# Side-chain replacements in a minibinder against a Sphingomonas hemerythrin domain-containing protein

The starting design is a 66-residue minibinder that rests its first and third helices against a helical surface of a hemerythrin domain-containing protein from Sphingomonas. The target sequence may represent just one domain of that protein.

Target: MARTDPLRHQHGLAAQIVSRIIDKIDHYSGPDDAYRISLDLSKLLGLLRTHLAQEDVHFYPAMIQSGDPQAGAAALSIAMEMGDLAERFERFAARWSSSAVIAARFDRFRYDALTIFAKLEARIRRENEELYPLADRLADALRTAA

Starting design: MKKMTLEERIVKIFTKGLKEKGGNFTEEDFLKELKKNGFDNLDEKDKKELLKMFKFMKKWLERQNK

A model of the two together, with the target as the first chain:
């Protein structure tokens, strides 16, 4: 059982990219901004695709099967509420794949983007505060028991 | 007195059933284990929610095989 430091680092990277996109949304003035937003979105989606796949395929199943009811319950709770986040980001990416479409429908884009960023933030916060500490304690306990 | 939350109890029931039956652990098996563990007067709403939990847990495990 590995500690969660790499996963927490990826959360930090994602948060930095989201902050840049929100700033560009808040100061939006036309198609050049839509292009810059699309570049940051591409970076975010690449990062999240890898990060969420690592969590959904390996980390969450490991926590549920760990034999620790607290870790399993935290993983289950987050998964049931937010486990479709990767699928939601893929749909978001497909809808907003072109900066021309972002520019043409910016108010709809802004709403969709802020909505999915709030879901991402909520999952990151619960993982950092509830699930990752339990995972780290399991990893540490296995090392000290040896 | 309240040592275990509902979710903790459900996860424990699920992992026990998987250990005993592996991939053959069905929704019906899960409901039977729930009855054995004190969940014996579930209405249809509660039963639906607990089966939703079961389906999510099985879906996550099946993804490990891909």
């Amino acid at each position: 059982m590995a500690r969660t430091d790499p996963l927490r680092h990826q959360h930090g990277l994602a948060a930095q990219i989201v902050s840049r996109i929100i700033d560009k949304i808040d100061h939006y003035s036309g198609p050049d901004d839509a292009y810059r937003i699309s570049l940051d979105l591409s970076k975010l989606l690449g990062l999240l695709r890898t990060h969420l796949a690592q969590e959904d395929v390996h980390f969450y199943p490991a926590m549920i099967q760990s034999g620790d009811p607290q870790a399993g319950a935290a993983a289950l709770s987050i998964a049931m509420e937010m486990g479709d986040l990767a699928e939601r980001f893929e749909r978001f990416a497909a809808r907003w794949s072109s900066s021309a479409v972002i520019a043409a429908r910016f108010d709809r884009f802004r709403y969709d983007a802020l909505t999915i960023f709030a879901k991402l933030e909520a999952r990151i916060r619960r993982e950092n505060e509830e699930l990752y500490p339990l995972a780290d304690r399991l990893a540490d306990a296995l090392r000290t028991a040896a | 007195m309240k040592k275990m939350t509902l979710e903790e109890r459900i996860v424990k029931i699920f992992t026990k059933g998987l250990k005993e039956k592996g991939g053959n652990f069905t929704e019906e098996d899960f409901l039977k284990e729930l009855k054995k563990n004190g969940f014996d007067n579930l209405d249809e709403k509660d039963k639906k929610e607990l089966l939703k939990m079961f389906k999510f847990m099985k879906k996550w495990l099946e993804r490990q095989n891909k």

The binder's loop residue M4, with E7, E8, V11 and F14 of helix 1, covers target I64, P69, Q70, G72, A73 and L76. From helix 3, M53, F56, M57, W60, L61 and Q64 cover target D56, Y60, P61, Q65, L76, A79 and M80.

All structures and outcomes here are computed, and none is a laboratory measurement. Each trial makes one replacement in the incumbent, the best design so far, and is judged against it.

## Trial 1: V11L

Binder V11, in helix 1, lies against target G72 and L76. Is leucine tolerated here without loss of predicted affinity?

Prediction: No, affinity is lost.

The variant has no reliable docked arrangement. Glycine lets a neighbouring helix come very close, so the longer leucine may not fit.

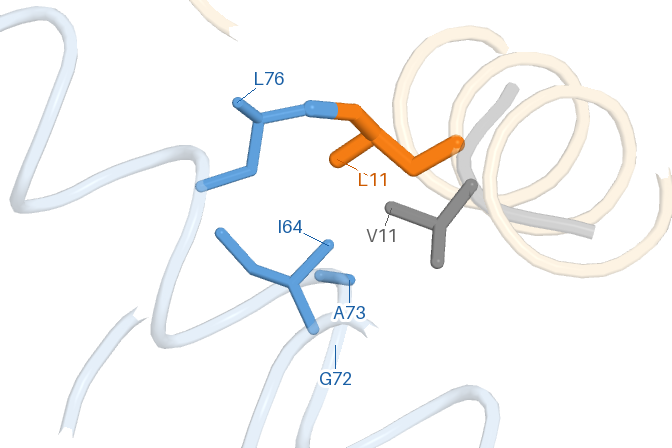
V11L beside target I64, G72, A73 and L76, with the old side chain gray, the new one orange and target residues blue. Only one of the repeated predictions is pictured each time, with dashes for its possible hydrogen bonds; some don't hold up in repeat predictions, and the text doesn't count them.

## Trial 2: E8L

Binder E8, in helix 1, rests on target P69, Q70 and A73. Does leucine disrupt the modelled association?

Prediction: Yes, association is disrupted.

The binder cannot be placed with confidence. A branched hydrocarbon may be a poor substitute for glutamate's slender stem and polar tip.

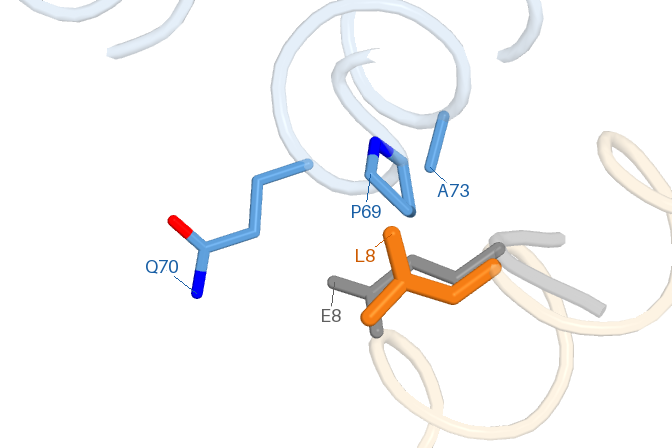
E8L with target P69, Q70 and A73.

## Trial 3: V11Y

Tyrosine replaces the binder's valine over target G72 and L76. Statement: this would impair predicted recognition. True?

Prediction: True, recognition would be impaired.

No dependable pose emerges. The aromatic ring probably needs more room than the surface around target G72 offers.

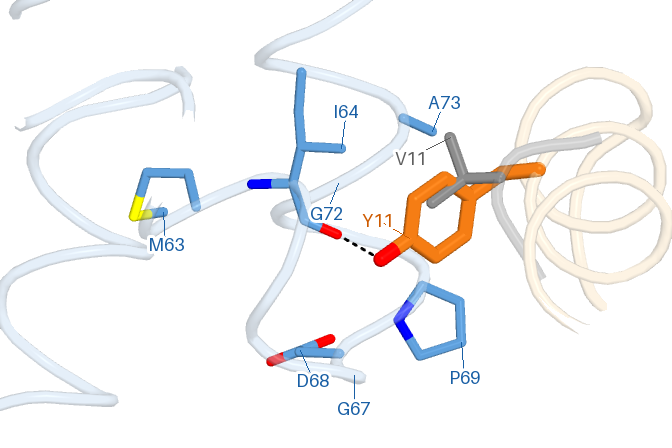
V11Y among target I64, P69, G72 and A73.

## Trial 4: K52L

Binder K52, in helix 3, only grazes target M80. What is the computed verdict on leucine: tighter, looser or the same binding?

Prediction: Looser.

The docking becomes uncertain. Leucine would seem a natural partner for methionine, and so faint an original contact does not explain the loss.

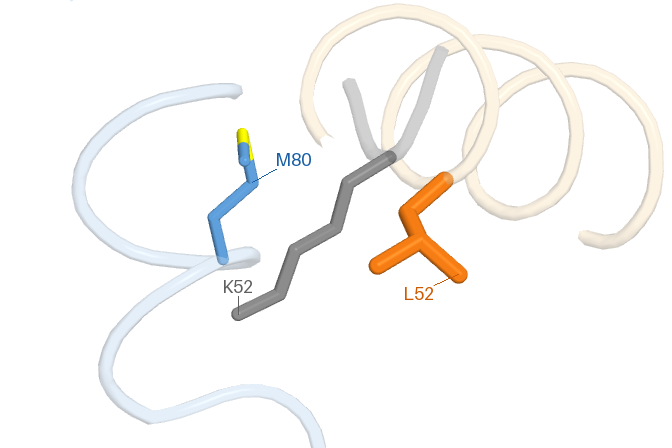
K52L next to target M80.

## Trial 5: M57R

Binder M57, in helix 3, leans on target L76. Is arginine tolerated without loss of expected affinity?

Prediction: No, affinity is lost.

The binder finds no convincing position. Arginine likely brings a charge into a hydrophobic patch where it would be hard to solvate.

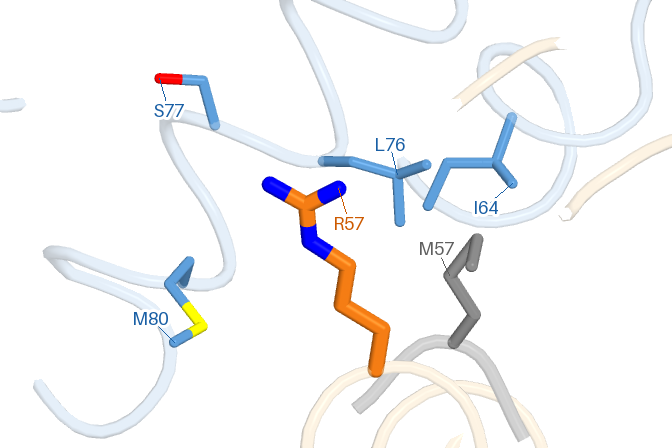
M57R with target I64, L76, S77 and M80.

## Trial 6: V11H

Histidine takes the place of binder V11, which meets target G72 and L76. Does it disrupt the predicted association?

Prediction: Yes, association is disrupted.

No trustworthy complex results. Like leucine and tyrosine, histidine is larger than valine, and its polarity may add to the mismatch.

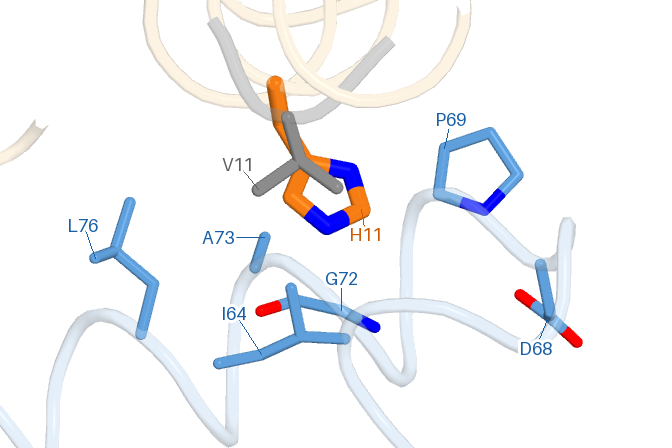
V11H, laid onto the earlier design's pose, near target I64, P69, G72 and L76.

## Trial 7: E8D

Aspartate shortens binder E8, which spans target P69, Q70 and A73. Statement: this would impair modelled recognition. True?

Prediction: True, recognition would be impaired.

The binder's placement is unresolved. Keeping the charge is not enough, which suggests that reach matters, or perhaps aspartate's weaker preference for helices.

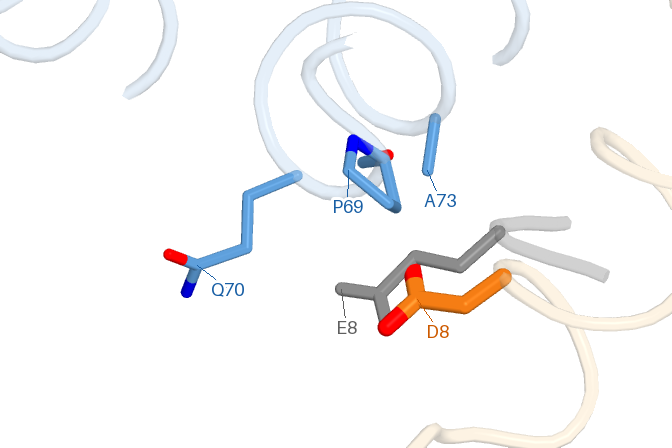
E8D beside target P69, Q70 and A73.

## Trial 8: E8Q

Glutamine removes the charge from binder E8, on target P69, Q70 and A73. Is binding expected to be tighter, looser or the same?

Prediction: About the same.

Q8 touches the same target residues, suggesting that shape counts for more than charge here. The incumbent keeps E8.

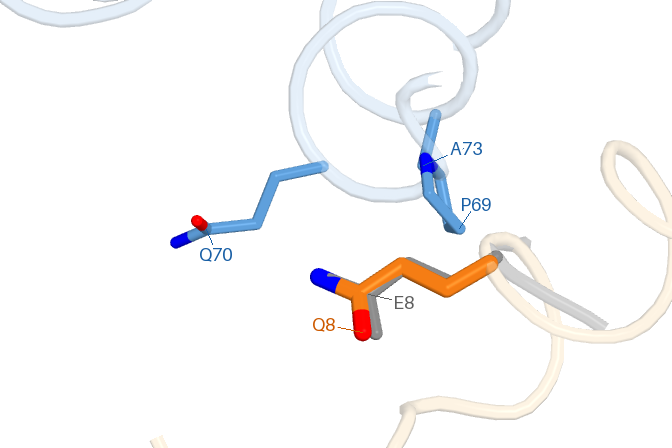
E8Q with target P69, Q70 and A73.

## Trial 9: E8N

Asparagine puts a shorter amide where binder E8 meets target P69, Q70 and A73. Is it tolerated without loss of predicted affinity?

Prediction: No, affinity is lost.

No clear binding arrangement appears. Both short polar side chains fare worse than their longer counterparts, which supports a need for length.

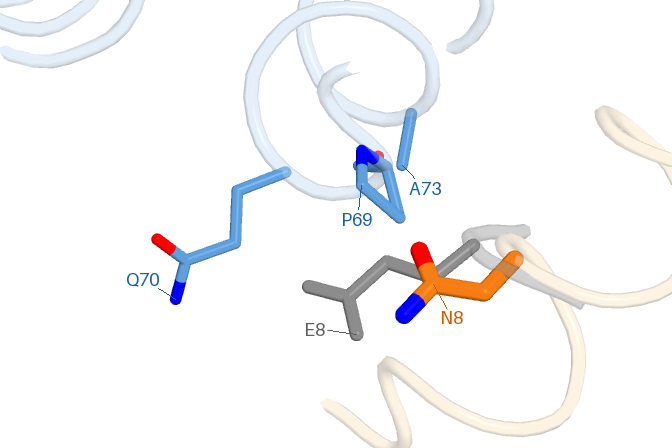
E8N near target P69, Q70 and A73.

## Trial 10: W60L

Binder W60, in helix 3, sits against target D56, Y60, P61 and A79. Does leucine disrupt the computed association?

Prediction: No, association is strongly promoted.

L60 only brushes target D56, P61, I64 and A79. Elsewhere, binder M53 gains contact with target L76, and binder Q64 hydrogen-bonds to target Q65. Removing the bulky ring may let helix 3 seat itself better. W60L is carried forward in the new incumbent.

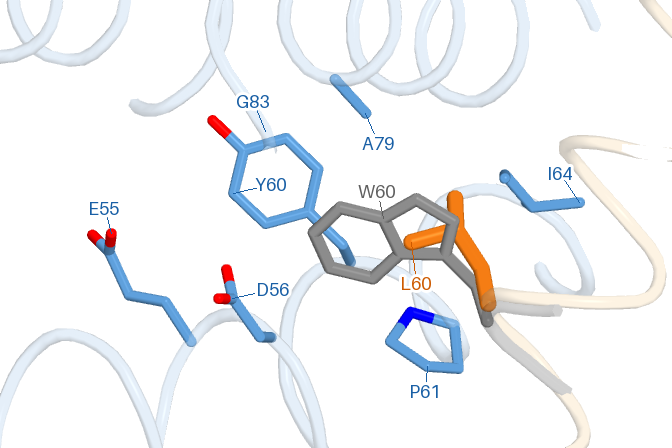
W60L among target D56, Y60, P61, I64 and A79.

## Trial 11: L60Y

Tyrosine replaces binder L60, which lightly touches target D56, P61, I64 and A79. Statement: this would impair predicted recognition. True?

Prediction: True, recognition would be impaired.

The new ring presses on the target's Y60, P61, I64 and A79. Binder F56 gains target L76, but binder F14 loses target I64. Both aromatics trail leucine here, plausibly because their bulk disturbs packing elsewhere.

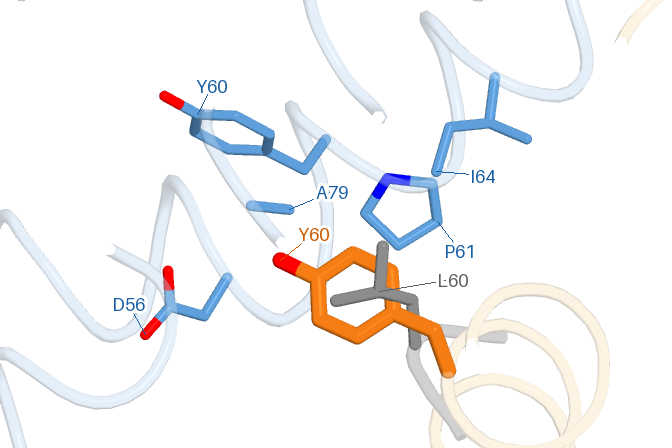
L60Y with target D56, Y60, P61, I64 and A79.

## Trial 12: T15N

Binder T15, in helix 1, makes only glancing contact with target I64 and Q65. What is the modelled verdict on asparagine: tighter, looser or the same?

Prediction: Essentially the same.

N15 hydrogen-bonds to the backbone of target I64, but this may merely replace a bond to water. T15 stays.

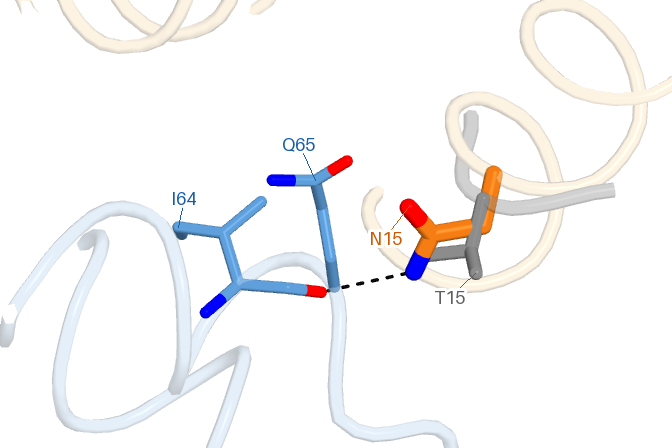
T15N beside target I64 and Q65.

## Trial 13: L61M

Binder L61, in helix 3, lies on target P61 and Q65. Is methionine tolerated without loss of expected affinity?

Prediction: Yes, with affinity about unchanged.

Binder M61 keeps those partners and also reaches target I64. Either hydrophobic side chain seems to cover this spot adequately, and the incumbent retains leucine.

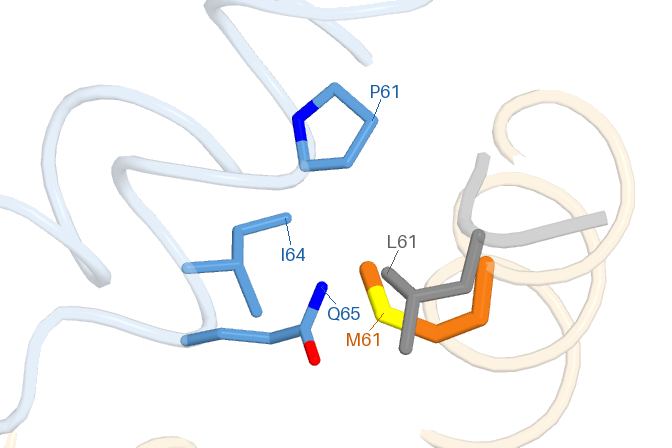
L61M with target P61, I64 and Q65.

## Trial 14: E8V

Valine replaces binder E8 over target P69, Q70 and A73. Does it disrupt the predicted association?

Prediction: Yes, association is weakened.

V8 keeps those contacts, and binder K12 gains target P69. However, binder M4 loses target P69, and binder M53 loses target L76. The short, branched side chain may shift how the binder sits, consistent with a preference for a long polar one.

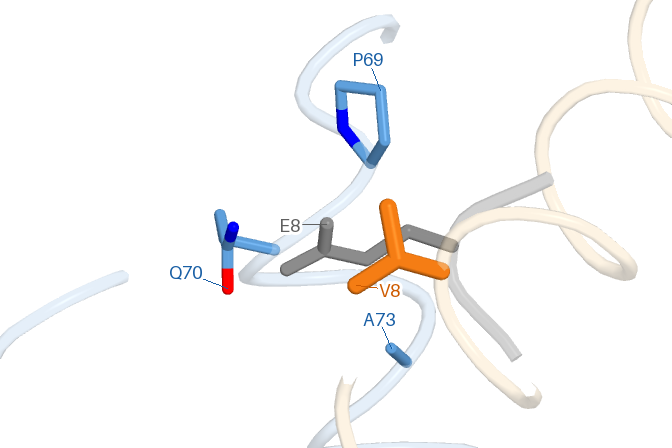
E8V against target P69, Q70 and A73.

## Trial 15: E7K

Binder E7, in helix 1, touches target A73, and lysine reverses its charge. Statement: this would impair computed recognition. True?

Prediction: Not true; recognition would improve.

K7 keeps target A73 and extends to S77. No salt bridge appears, so its longer reach may be responsible, though the target's nearby acidic residues could also favor a positive charge. E7K joins W60L in the incumbent.

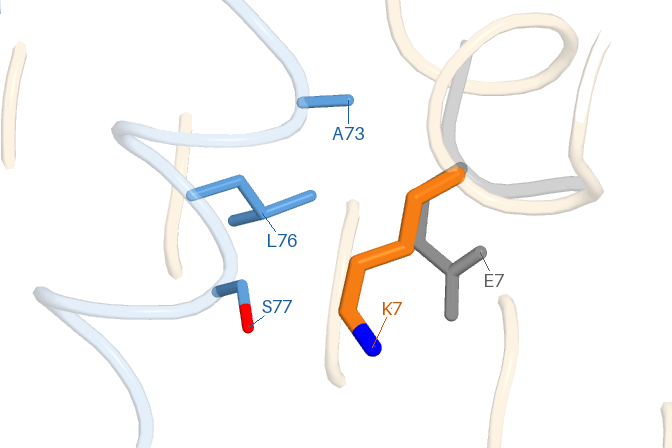
E7K alongside target A73, L76 and S77.

## Trial 16: L18R

Binder L18, in helix 1, rests against target Q65. With arginine, is predicted binding tighter, looser or the same?

Prediction: Much the same.

R18 makes no lasting contact with the target, so the leucine's contact probably contributes little. The incumbent keeps L18.

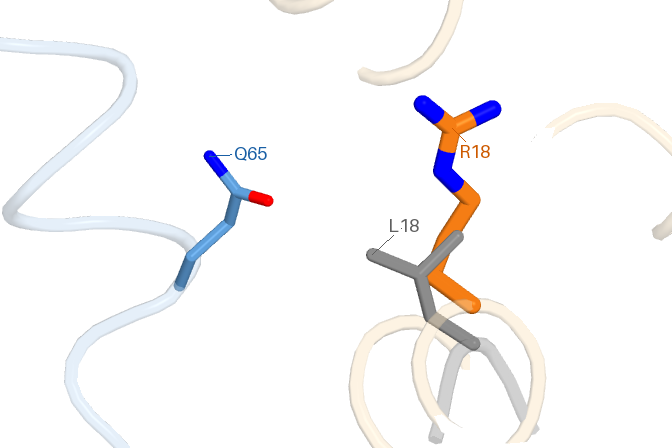
L18R near target Q65.

## Trial 17: V11T

Threonine swaps a methyl for a hydroxyl in binder V11, against target G72 and L76. Is it tolerated without loss of modelled affinity?

Prediction: No, affinity is lost.

T11 keeps both partners, while binder K52 loses its contact with target M80. Since threonine is close to valine in size, the position seems to need a nonpolar side chain as well as a small one.

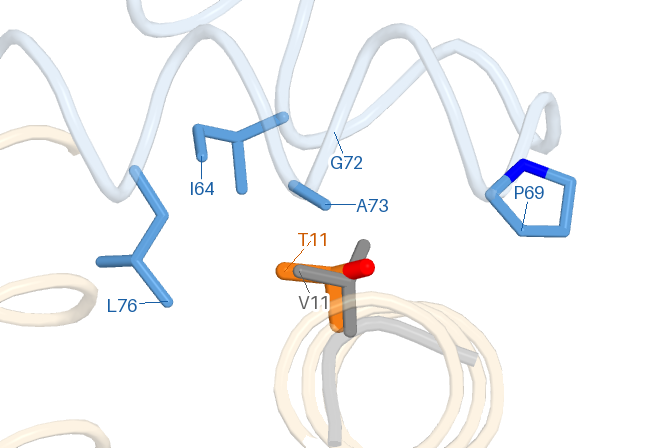
V11T among target I64, P69, G72, A73 and L76.

## Trial 18: F56T

Binder F56, in helix 3, lies over target A79 and M80. Does threonine disrupt the expected association?

Prediction: No, association is promoted.

T56 keeps those contacts and adds target L76, while binder T15 settles against target I64. Binder R63 gains a salt bridge with target D56 and a hydrogen bond to the backbone of target G83. Losing the ring may let helix 3 approach more closely. F56T enters the incumbent.

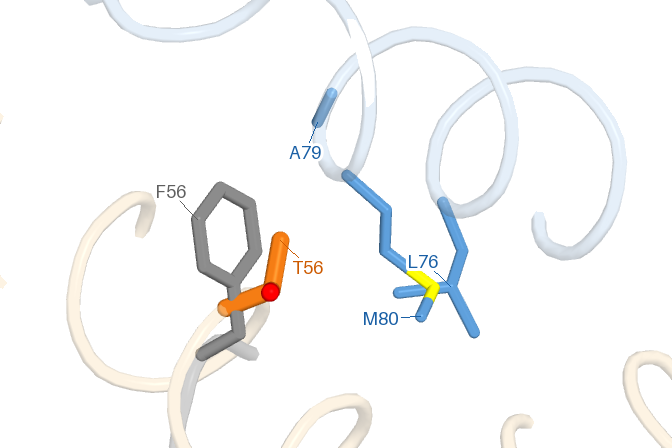
F56T with target L76, A79 and M80.

## What this target wants from a binder

The best design overall combines E7K, F56T and W60L. It has a confidently modelled interface and is predicted to bind far better than the start.

Final design: MKKMTLKERIVKIFTKGLKEKGGNFTEEDFLKELKKNGFDNLDEKDKKELLKMFKTMKKLLERQNK

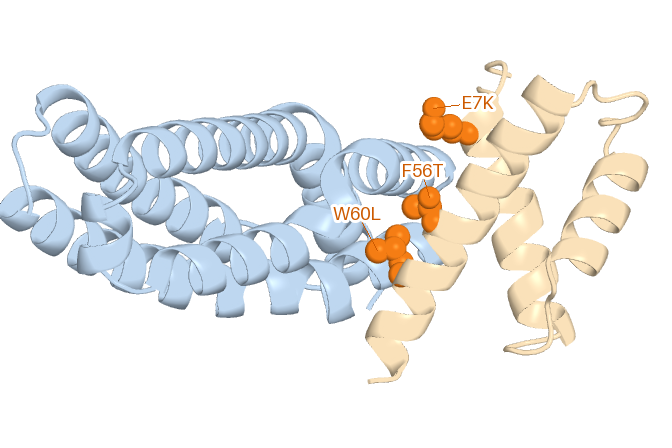
The whole final complex, with the target pale blue, the binder pale orange and side chains that differ from the start as orange spheres.

On binder helix 1, the predictions favor small, nonpolar valine at position 11, against target G72 and L76. Position 8 suits a long polar side chain, glutamate or glutamine, across target P69, Q70 and A73. At position 7, lysine is preferred to glutamate and reaches target S77.

On helix 3, they favor leucine at 60 and threonine at 56 over the aromatics tried, along with methionine at 57, against target I64 and L76. Lysine beats leucine at 52 for unclear reasons. The final model also has binder F14 on target I64, binder M53 on target L76 and M80, and salt bridges from binder K59 to target E87 and from binder R63 to target D56 and E87, though none of these binder positions was varied. Binder positions 15, 18 and 61 each accept the one alternative tried.

The predictions argue against extra bulk or polarity at binder position 11, short or hydrophobic side chains at 8, arginine at 57, and aromatic rings at 56 and 60. They favor side chains that let both helices sit well, even where a larger residue would itself touch the target more firmly.